The target is a VRR-NUC domain-containing protein from Sphingomonas, or possibly one domain of it: MANNAHTTLVRSALVALSQQGHLAWDNQTGAGWVGKFVTRTATGRTILDSARPISFGLPGSADIIGVLVGGKPLAAEAKTGTGRQRRNQQNFQAAWEKRGGIYVVFRSVDELLGMICDRIAA

The starting design is a 70-residue minibinder: MSEEQQEALRRFYGFDSRSRRAGLRVAEILFEIFIEQNGPEFAEEFARFLEERLDPGMREQFEAWLRRRA

A model of the two together, with the target as the first chain:
């Protein structure tokens, strides 16, 4: 789910990361469907035979996944308003950082860039 | 064209070879986290999901990494 403020923040962050030379993309983690393709309707809907749900999402995974200049993996979670990191996001963060990834939670593009700079410099 | 300009174009069009290798590392990390959180039941399906998003040049390397894990 996206709202205008959250979506705008994520898009602005992606632009800023690209301007700094990083490679980053919007993380499309969620439930999907697997099944045999039948057809695509005139309205653009896909019809699957024997379809079943499958989760390819990682609970708590970040809004942005990418690679920083220098090769370190980045996971960045955008928060707007009073949003706080949830338990599954904390679990994902720990697993990501255990494997050498940089994980940040940010509420503005400037905050994101500052946190990345601090983590690379540390 | 300078080396810096060539690198900028590669980043803009998404063809940077360094990014391709780093994308492999990202896929490896996501696979490991998936298994930790969900167990092995859908491991092959998730691996295929990741592989489809990898640059074609990295797919064989990801498959080799998966075999080393087994």
């Amino acid at each position: 789910m996206a709202n205008n403020a959250h979506t705008t923040l994520v898009r602005s962050a992606l632009v800023a990361l690209s301007q700094q030379g990083h490679l980053a993309w919007d993380n499309q983690t969620g439930a999907g469907w697997v099944g045999k393709f039948v057809t695509r309707t005139a309205t653009g809907r896909t019809i699957l035979d024997s379809a079943r749900p499958i989760s390819f999402g990682l609970p708590g995974s970040a809004d942005i996944i990418g690679v920083l200049v220098g090769g370190k993996p980045l996971a960045a979670e955008a928060k707007t308003g009073t949003g706080r990191q949830r338990r599954n996001q904390q679990n994902f963060q720990a697993a990501w950082e255990k494997r050498g990834g940089i994980y940040v939670v940010f509420r503005s593009v400037d905050e994101l860039l500052g946190m990345i700079c601090d983590r690379i410099a540390a | 064209m300078s080396e810096e300009q060539q690198e900028a174009l590669r980043r803009f069009y998404g063809f940077d070879s360094r990014s391709r290798r780093a994308g492999l590392r990202v896929a490896e990390i996501l696979f490991e986290i998936f298994i930790e959180q969900n167990g092995p039941e859908f491991a092959e399906e998730f691996a295929r999901f990741l592989e489809e998003r990898l640059d074609p040049g990295m797919r064989e390397q990801f498959e080799a990494w998966l075999r080393r894990r087994a």

The target site includes a helix bearing F92, A95, W96 and R99, strand residues such as L23, W25, V67 and P73, and loops carrying F56, L58, G70 and G71. All structures and outcomes here are computed, so real binding may differ. The starting design, our first lead, has no reliably predicted placement on the target.

## Mutant 1: positions 23 and 37

Swapping G to S at position 23 and Q to E at position 37 has essentially no predicted effect on binding. These swaps add a hydroxyl and a negative charge to the binder's second helix, but its placement stays uncertain. Neither is kept.

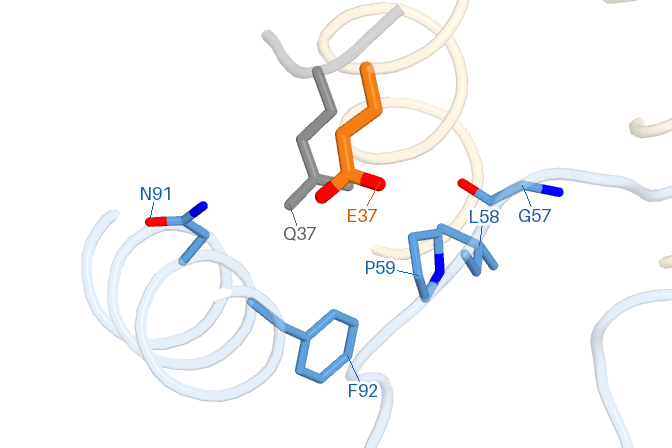
Q to E at position 37 near target L58, P59 and F92, with the old side chain gray, the new one orange and target residues blue. In every panel, a dashed line is a polar contact in that particular model; a bond that most other predictions lack is treated as absent in the text.

## Mutant 2: positions 11 and 32

With R to L at position 11 and E to F at position 32, the mutant is a weaker predicted binder than the current lead. Two charged side chains turn hydrophobic, but without a trustworthy pose, contacts cannot explain the decline. Both swaps are dropped.

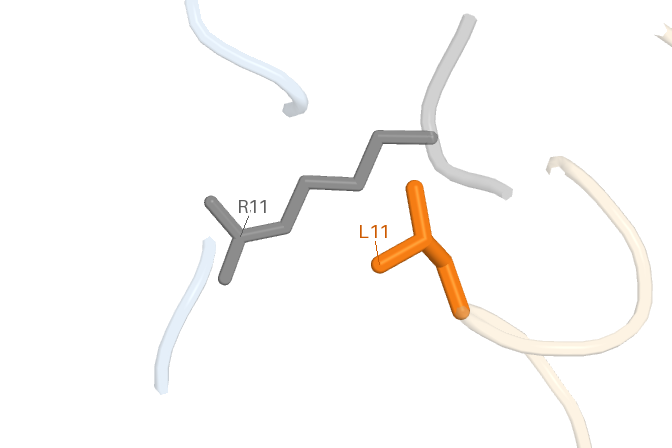
R to L at position 11, with the old binder overlaid on the new pose and no target residue close enough to draw.

## Mutant 3: positions 5 and 49

For Q to L at position 5 and F to H at position 49, predicted binding is flat. The first helix gains a hydrophobic side chain and the third a smaller, more polar ring, yet the binder still does not settle. The lead stands.

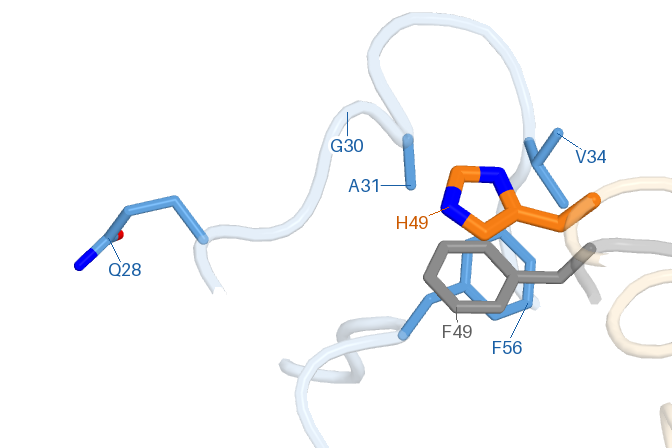
F to H at position 49, near target Q28, G30 and F56.

## Mutant 4: positions 11 and 33

Changing R to M at position 11 and I to A at position 33 weakens predicted affinity, so neither is kept. Both mutants lacking the binder's R11 have fared worse, but each has a second swap and an uncertain pose, leaving the cause open.

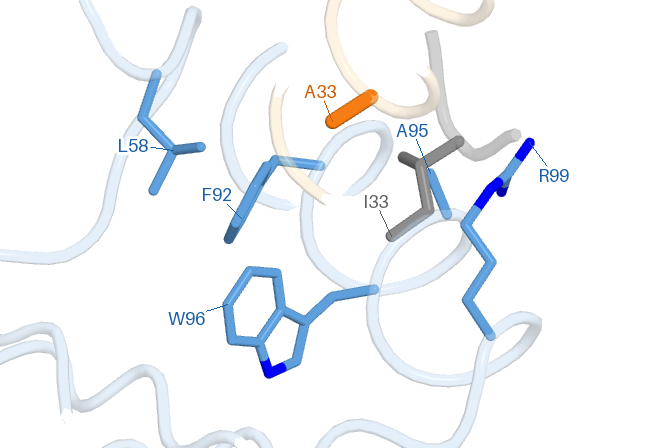
I to A at position 33, near target L58, F92, A95 and W96.

## Mutant 5: positions 46 and 49

Swapping F to Y at both positions 46 and 49 appears to improve modelled binding. The binder now has a credible pose, and this becomes the current lead. Both tyrosines, on the third helix, rest against target F56, and the binder's Y49 hydrogen bonds to the backbone of target Q28.

Tyrosine keeps an aromatic face while adding a hydroxyl, which plausibly suits an aromatic side chain beside accessible backbone. Neither swap is tested alone.

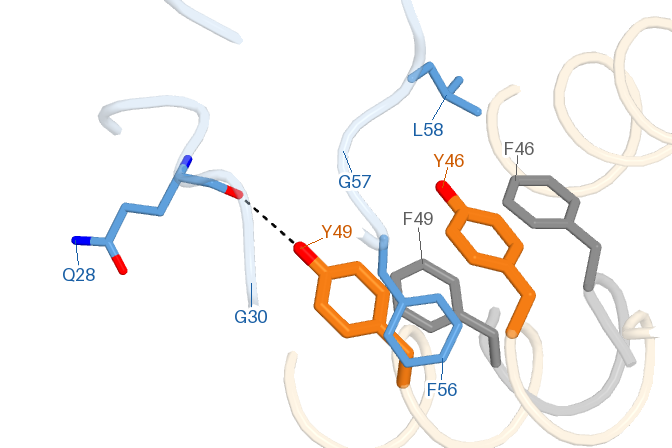
F to Y at positions 46 and 49, near target Q28, G30 and F56.

## Mutant 6: positions 34 and 36

Applied to the current lead, F to Y at position 34 and E to P at position 36 are predicted to disfavor binding. In the lead, the binder's F34 lies against target L58, and its E36 forms a salt bridge with target R99. The mutant's pose becomes uncertain. Proline removes the charge and may disrupt the second helix, while a hydroxyl may sit poorly beside leucine. Both are discarded.

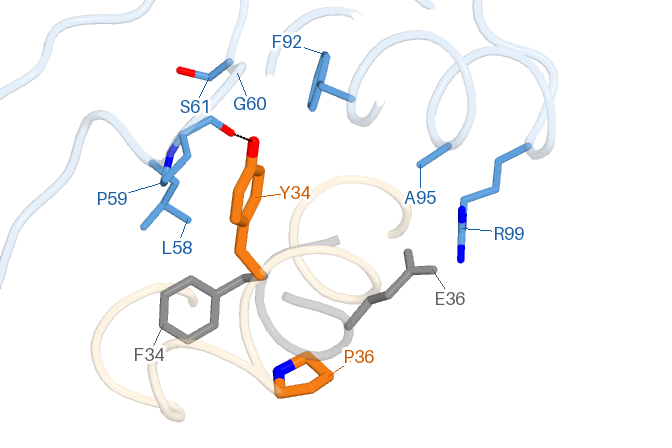
F to Y at position 34 and E to P at position 36, near target L58, F92 and R99.

## Mutant 7: positions 15 and 40

The predicted effect of F to R at position 15 and P to E at position 40 is strongly favorable, and both join the lead. The binder's F15 had no consistent contact, whereas R15 meets target G21 and hydrogen bonds to its backbone. Loop position 40 has no lasting contact before or after.

Elsewhere, the binder's F12 gains target H22, V67 and L68, while its A22 loses V67. Better seating of the first helix may explain the gain, though either swap could contribute.

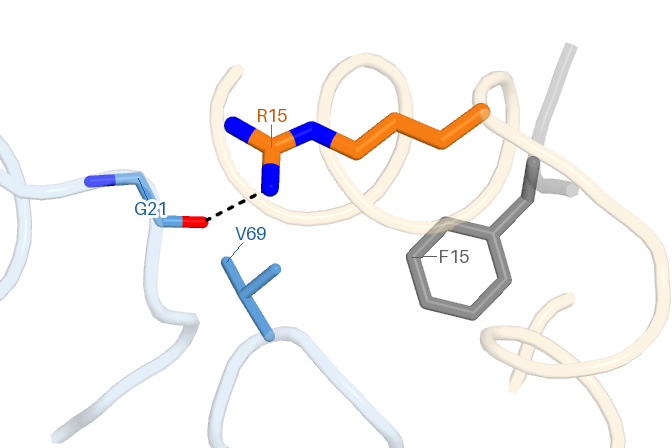
F to R at position 15 near target G21 and V69, with the old binder overlaid on the new pose.

## Mutant 8: positions 29 and 36

The mutant with I to V at position 29 and E to D at position 36 is a much weaker predicted binder, and is set aside. In the lead, the binder's I29 nestles against target W96 and R99, and its E36 pairs with R99. Each swap keeps the chemistry but removes a carbon, and the pose is no longer reliable. Reach may matter here, as may the lower helix propensity of valine and aspartate.

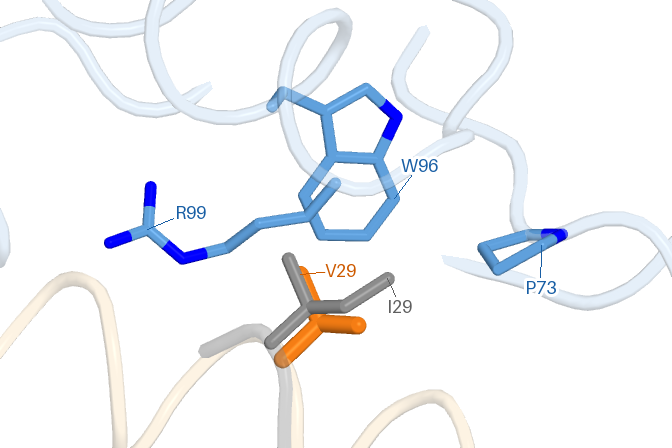
I to V at position 29, near target P73, W96 and R99.

## Mutant 9: positions 18 and 22

With R to A at position 18 and A to G at position 22, predicted binding is up, making this the current lead. The binder's R18 and A22 pressed against target G70 and G71 respectively. Now A18 only brushes those glycines, and G22 grazes target V67 and G71.

Meanwhile, the binder's R25 and I29 both gain contact with target P73. Less bulk opposite the glycines may let the second helix settle more snugly.

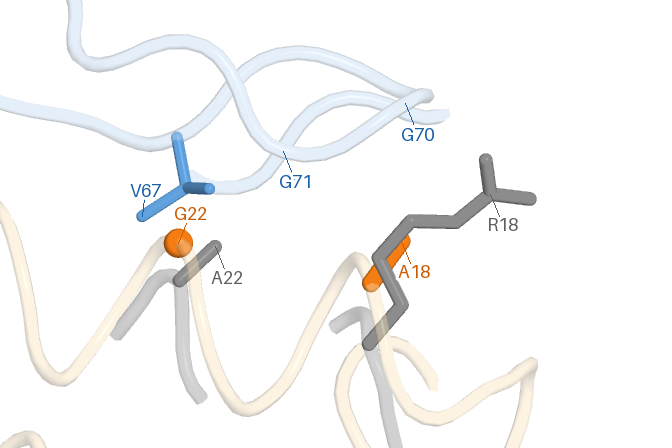
R to A at position 18 and A to G at position 22, near target V67, G70 and G71.

## Mutant 10: positions 15 and 42

Changing R to E at position 15 and F to Y at position 42 sharply weakens predicted affinity. The binder's R15, by now only skimming target G21 and V69, gives way to a glutamate with no persistent contact. Its loop residue Y42 keeps target V34, adds I54 and R52, and hydrogen bonds to R52.

Extra contacts evidently do not guarantee a better prediction. The charge reversal is a plausible cause, but is not isolated. The lead is unchanged.

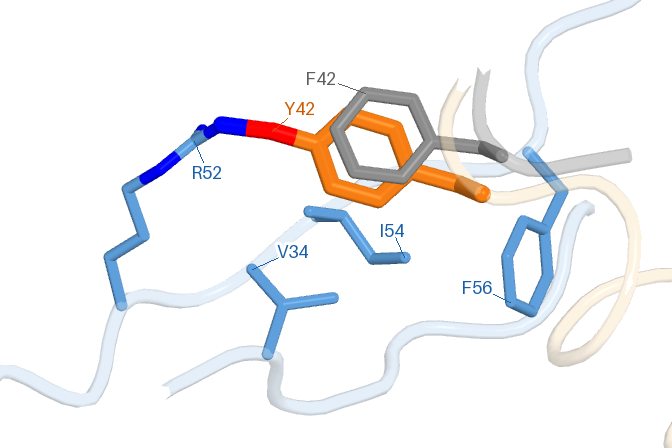
F to Y at position 42, near target V34, R52, I54 and F56.

## Mutant 11: positions 4 and 23

Swapping E to H at position 4 and G to A at position 23 appears to impair modelled binding severely, and neither is kept. Binder position 4 makes no regular contact either way, and position 23 just grazes target V67 in both designs. However, the binder's F12 loses target L68, and its Y13 loses target L23. The added methyl may nudge the first helix out of place.

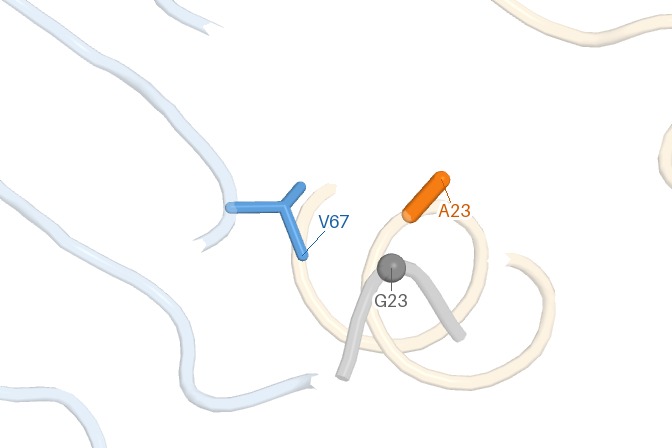
G to A at position 23, near target V67.

## Mutant 12: positions 9 and 19

In the current lead, L to R at position 9 and S to T at position 19 are expected to disfavor binding. The binder's R9 contacts target L23 just as L9 did, while T19 adds glancing contacts with target G70 and G71 to the one with V67. A charge beside leucine or crowding by the glycines could be responsible, but the contacts do not settle it. Both are dropped.

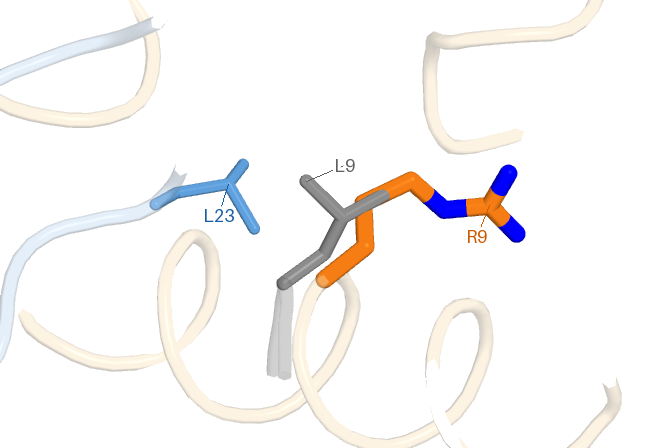
L to R at position 9, near target L23.

## Mutant 13: positions 8 and 19

The predicted effect of A to L at position 8 and S to I at position 19 is strongly unfavorable. Binder position 8 loses its faint contact with target L23, while position 19 goes from brushing V67 to leaning on L23. The binder's A18 gains target G70, but its L9 and F12 both lose L23, and F12 also loses H22. The added bulk seems to displace the first helix, and the lead stands.

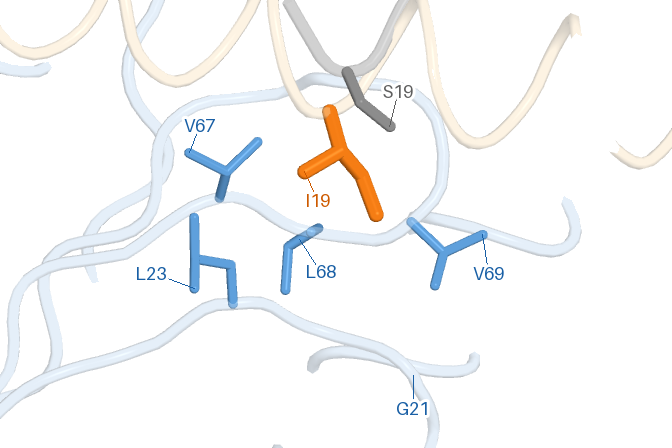
S to I at position 19, near target L23, V67 and V69.

## Mutant 14: positions 4 and 35

With E to H at position 4 and I to V at position 35, predicted binding is about the same as for the current lead, which stays. Neither binder position consistently touches the target, before or after. Since histidine at position 4 is tolerated here, alanine at position 23 is the likelier cause of mutant 11's decline.

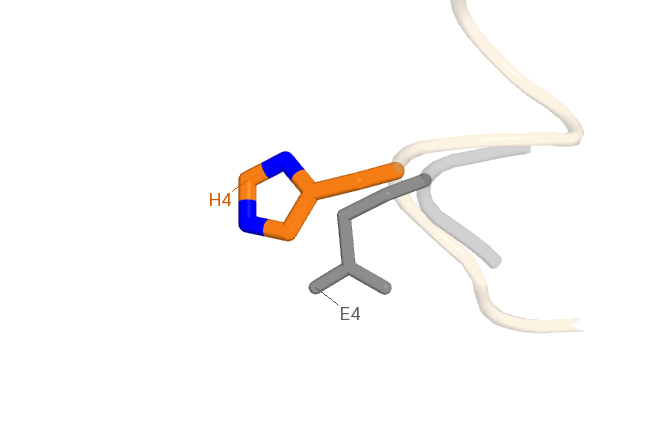
E to H at position 4, with no target residue close enough to draw.

## Mutant 15: positions 25 and 33

For R to E at position 25 and I to V at position 33, predicted binding is far down. The binder's R25 lay against target P73 and hydrogen bonded to the backbone of R99. Glutamate cannot donate that bond and scarcely reaches P73.

The binder's V33 keeps target L58 and F92 but loses A95 and W96, suggesting an underfilled hydrophobic patch. Its Y46 picks up target L58, apparently without compensating. Neither swap is kept.

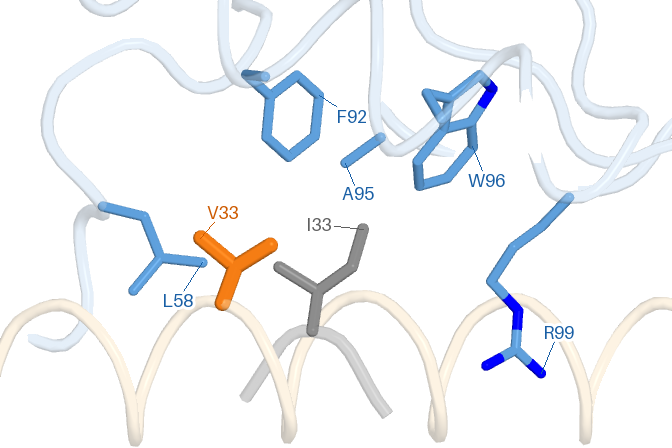
I to V at position 33, near target L58, F92, A95 and W96.

## Mutant 16: positions 19 and 26

Changing S to D at position 19 and V to A at position 26 greatly weakens predicted affinity, and both are discarded. The binder's S19 only brushed target V67, whereas D19 hydrogen bonds to the backbone of target G70 and G71. Its V26 touched target W25, P73 and W96, but alanine retains only P73. The new bonds may not repay losing both tryptophans, or aspartate may itself fit poorly.

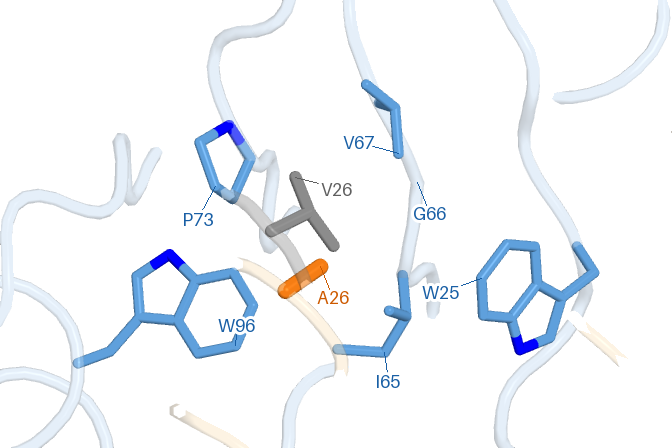
V to A at position 26, near target W25, P73 and W96.

## What this target wants

The best design overall is mutant 9, which also carries the swaps of mutants 5 and 7. Its interface is confidently modelled, and its predicted binding is far better than the starting design's.

Its sequence is: MSEEQQEALRRFYGRDSASRRGGLRVAEILFEIFIEQNGEEFAEEYARYLEERLDPGMREQFEAWLRRRA

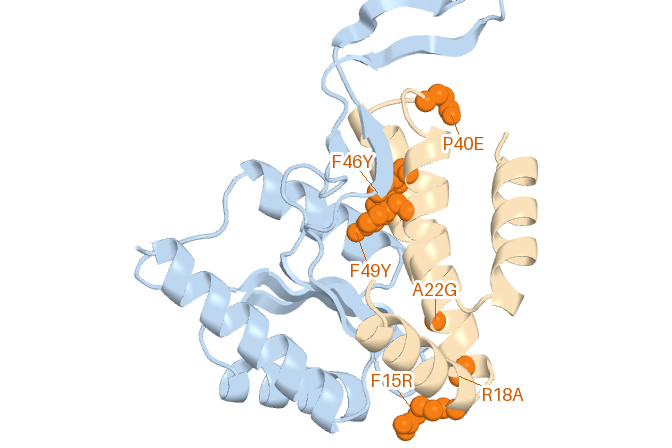
The final complex, with the target pale blue, the binder pale orange and side chains that differ from the start as orange spheres.

The predictions favor a hydrophobic second helix, with binder V26, I29, L30, I33 and F34 covering target W25, L58, P73, F92 and W96. Around target R99, they favor binder R25 bonding to the backbone and E32 and E36 forming salt bridges.

On one flank, binder L9, F12 and Y13 gather around target L23, and arginine is the preferred residue tried at binder position 15. On the other, binder Y46 and Y49 meet target F56. Near target V67, G70 and G71, small binder residues fare best: A18, S19, G22 and G23.

Because swaps came in pairs, individual effects remain inferences. Still, the predictions argue against shortening binder residues 26, 29, 33 or 36, reversing the charge at 15 or 25, and adding bulk at 19 or 23.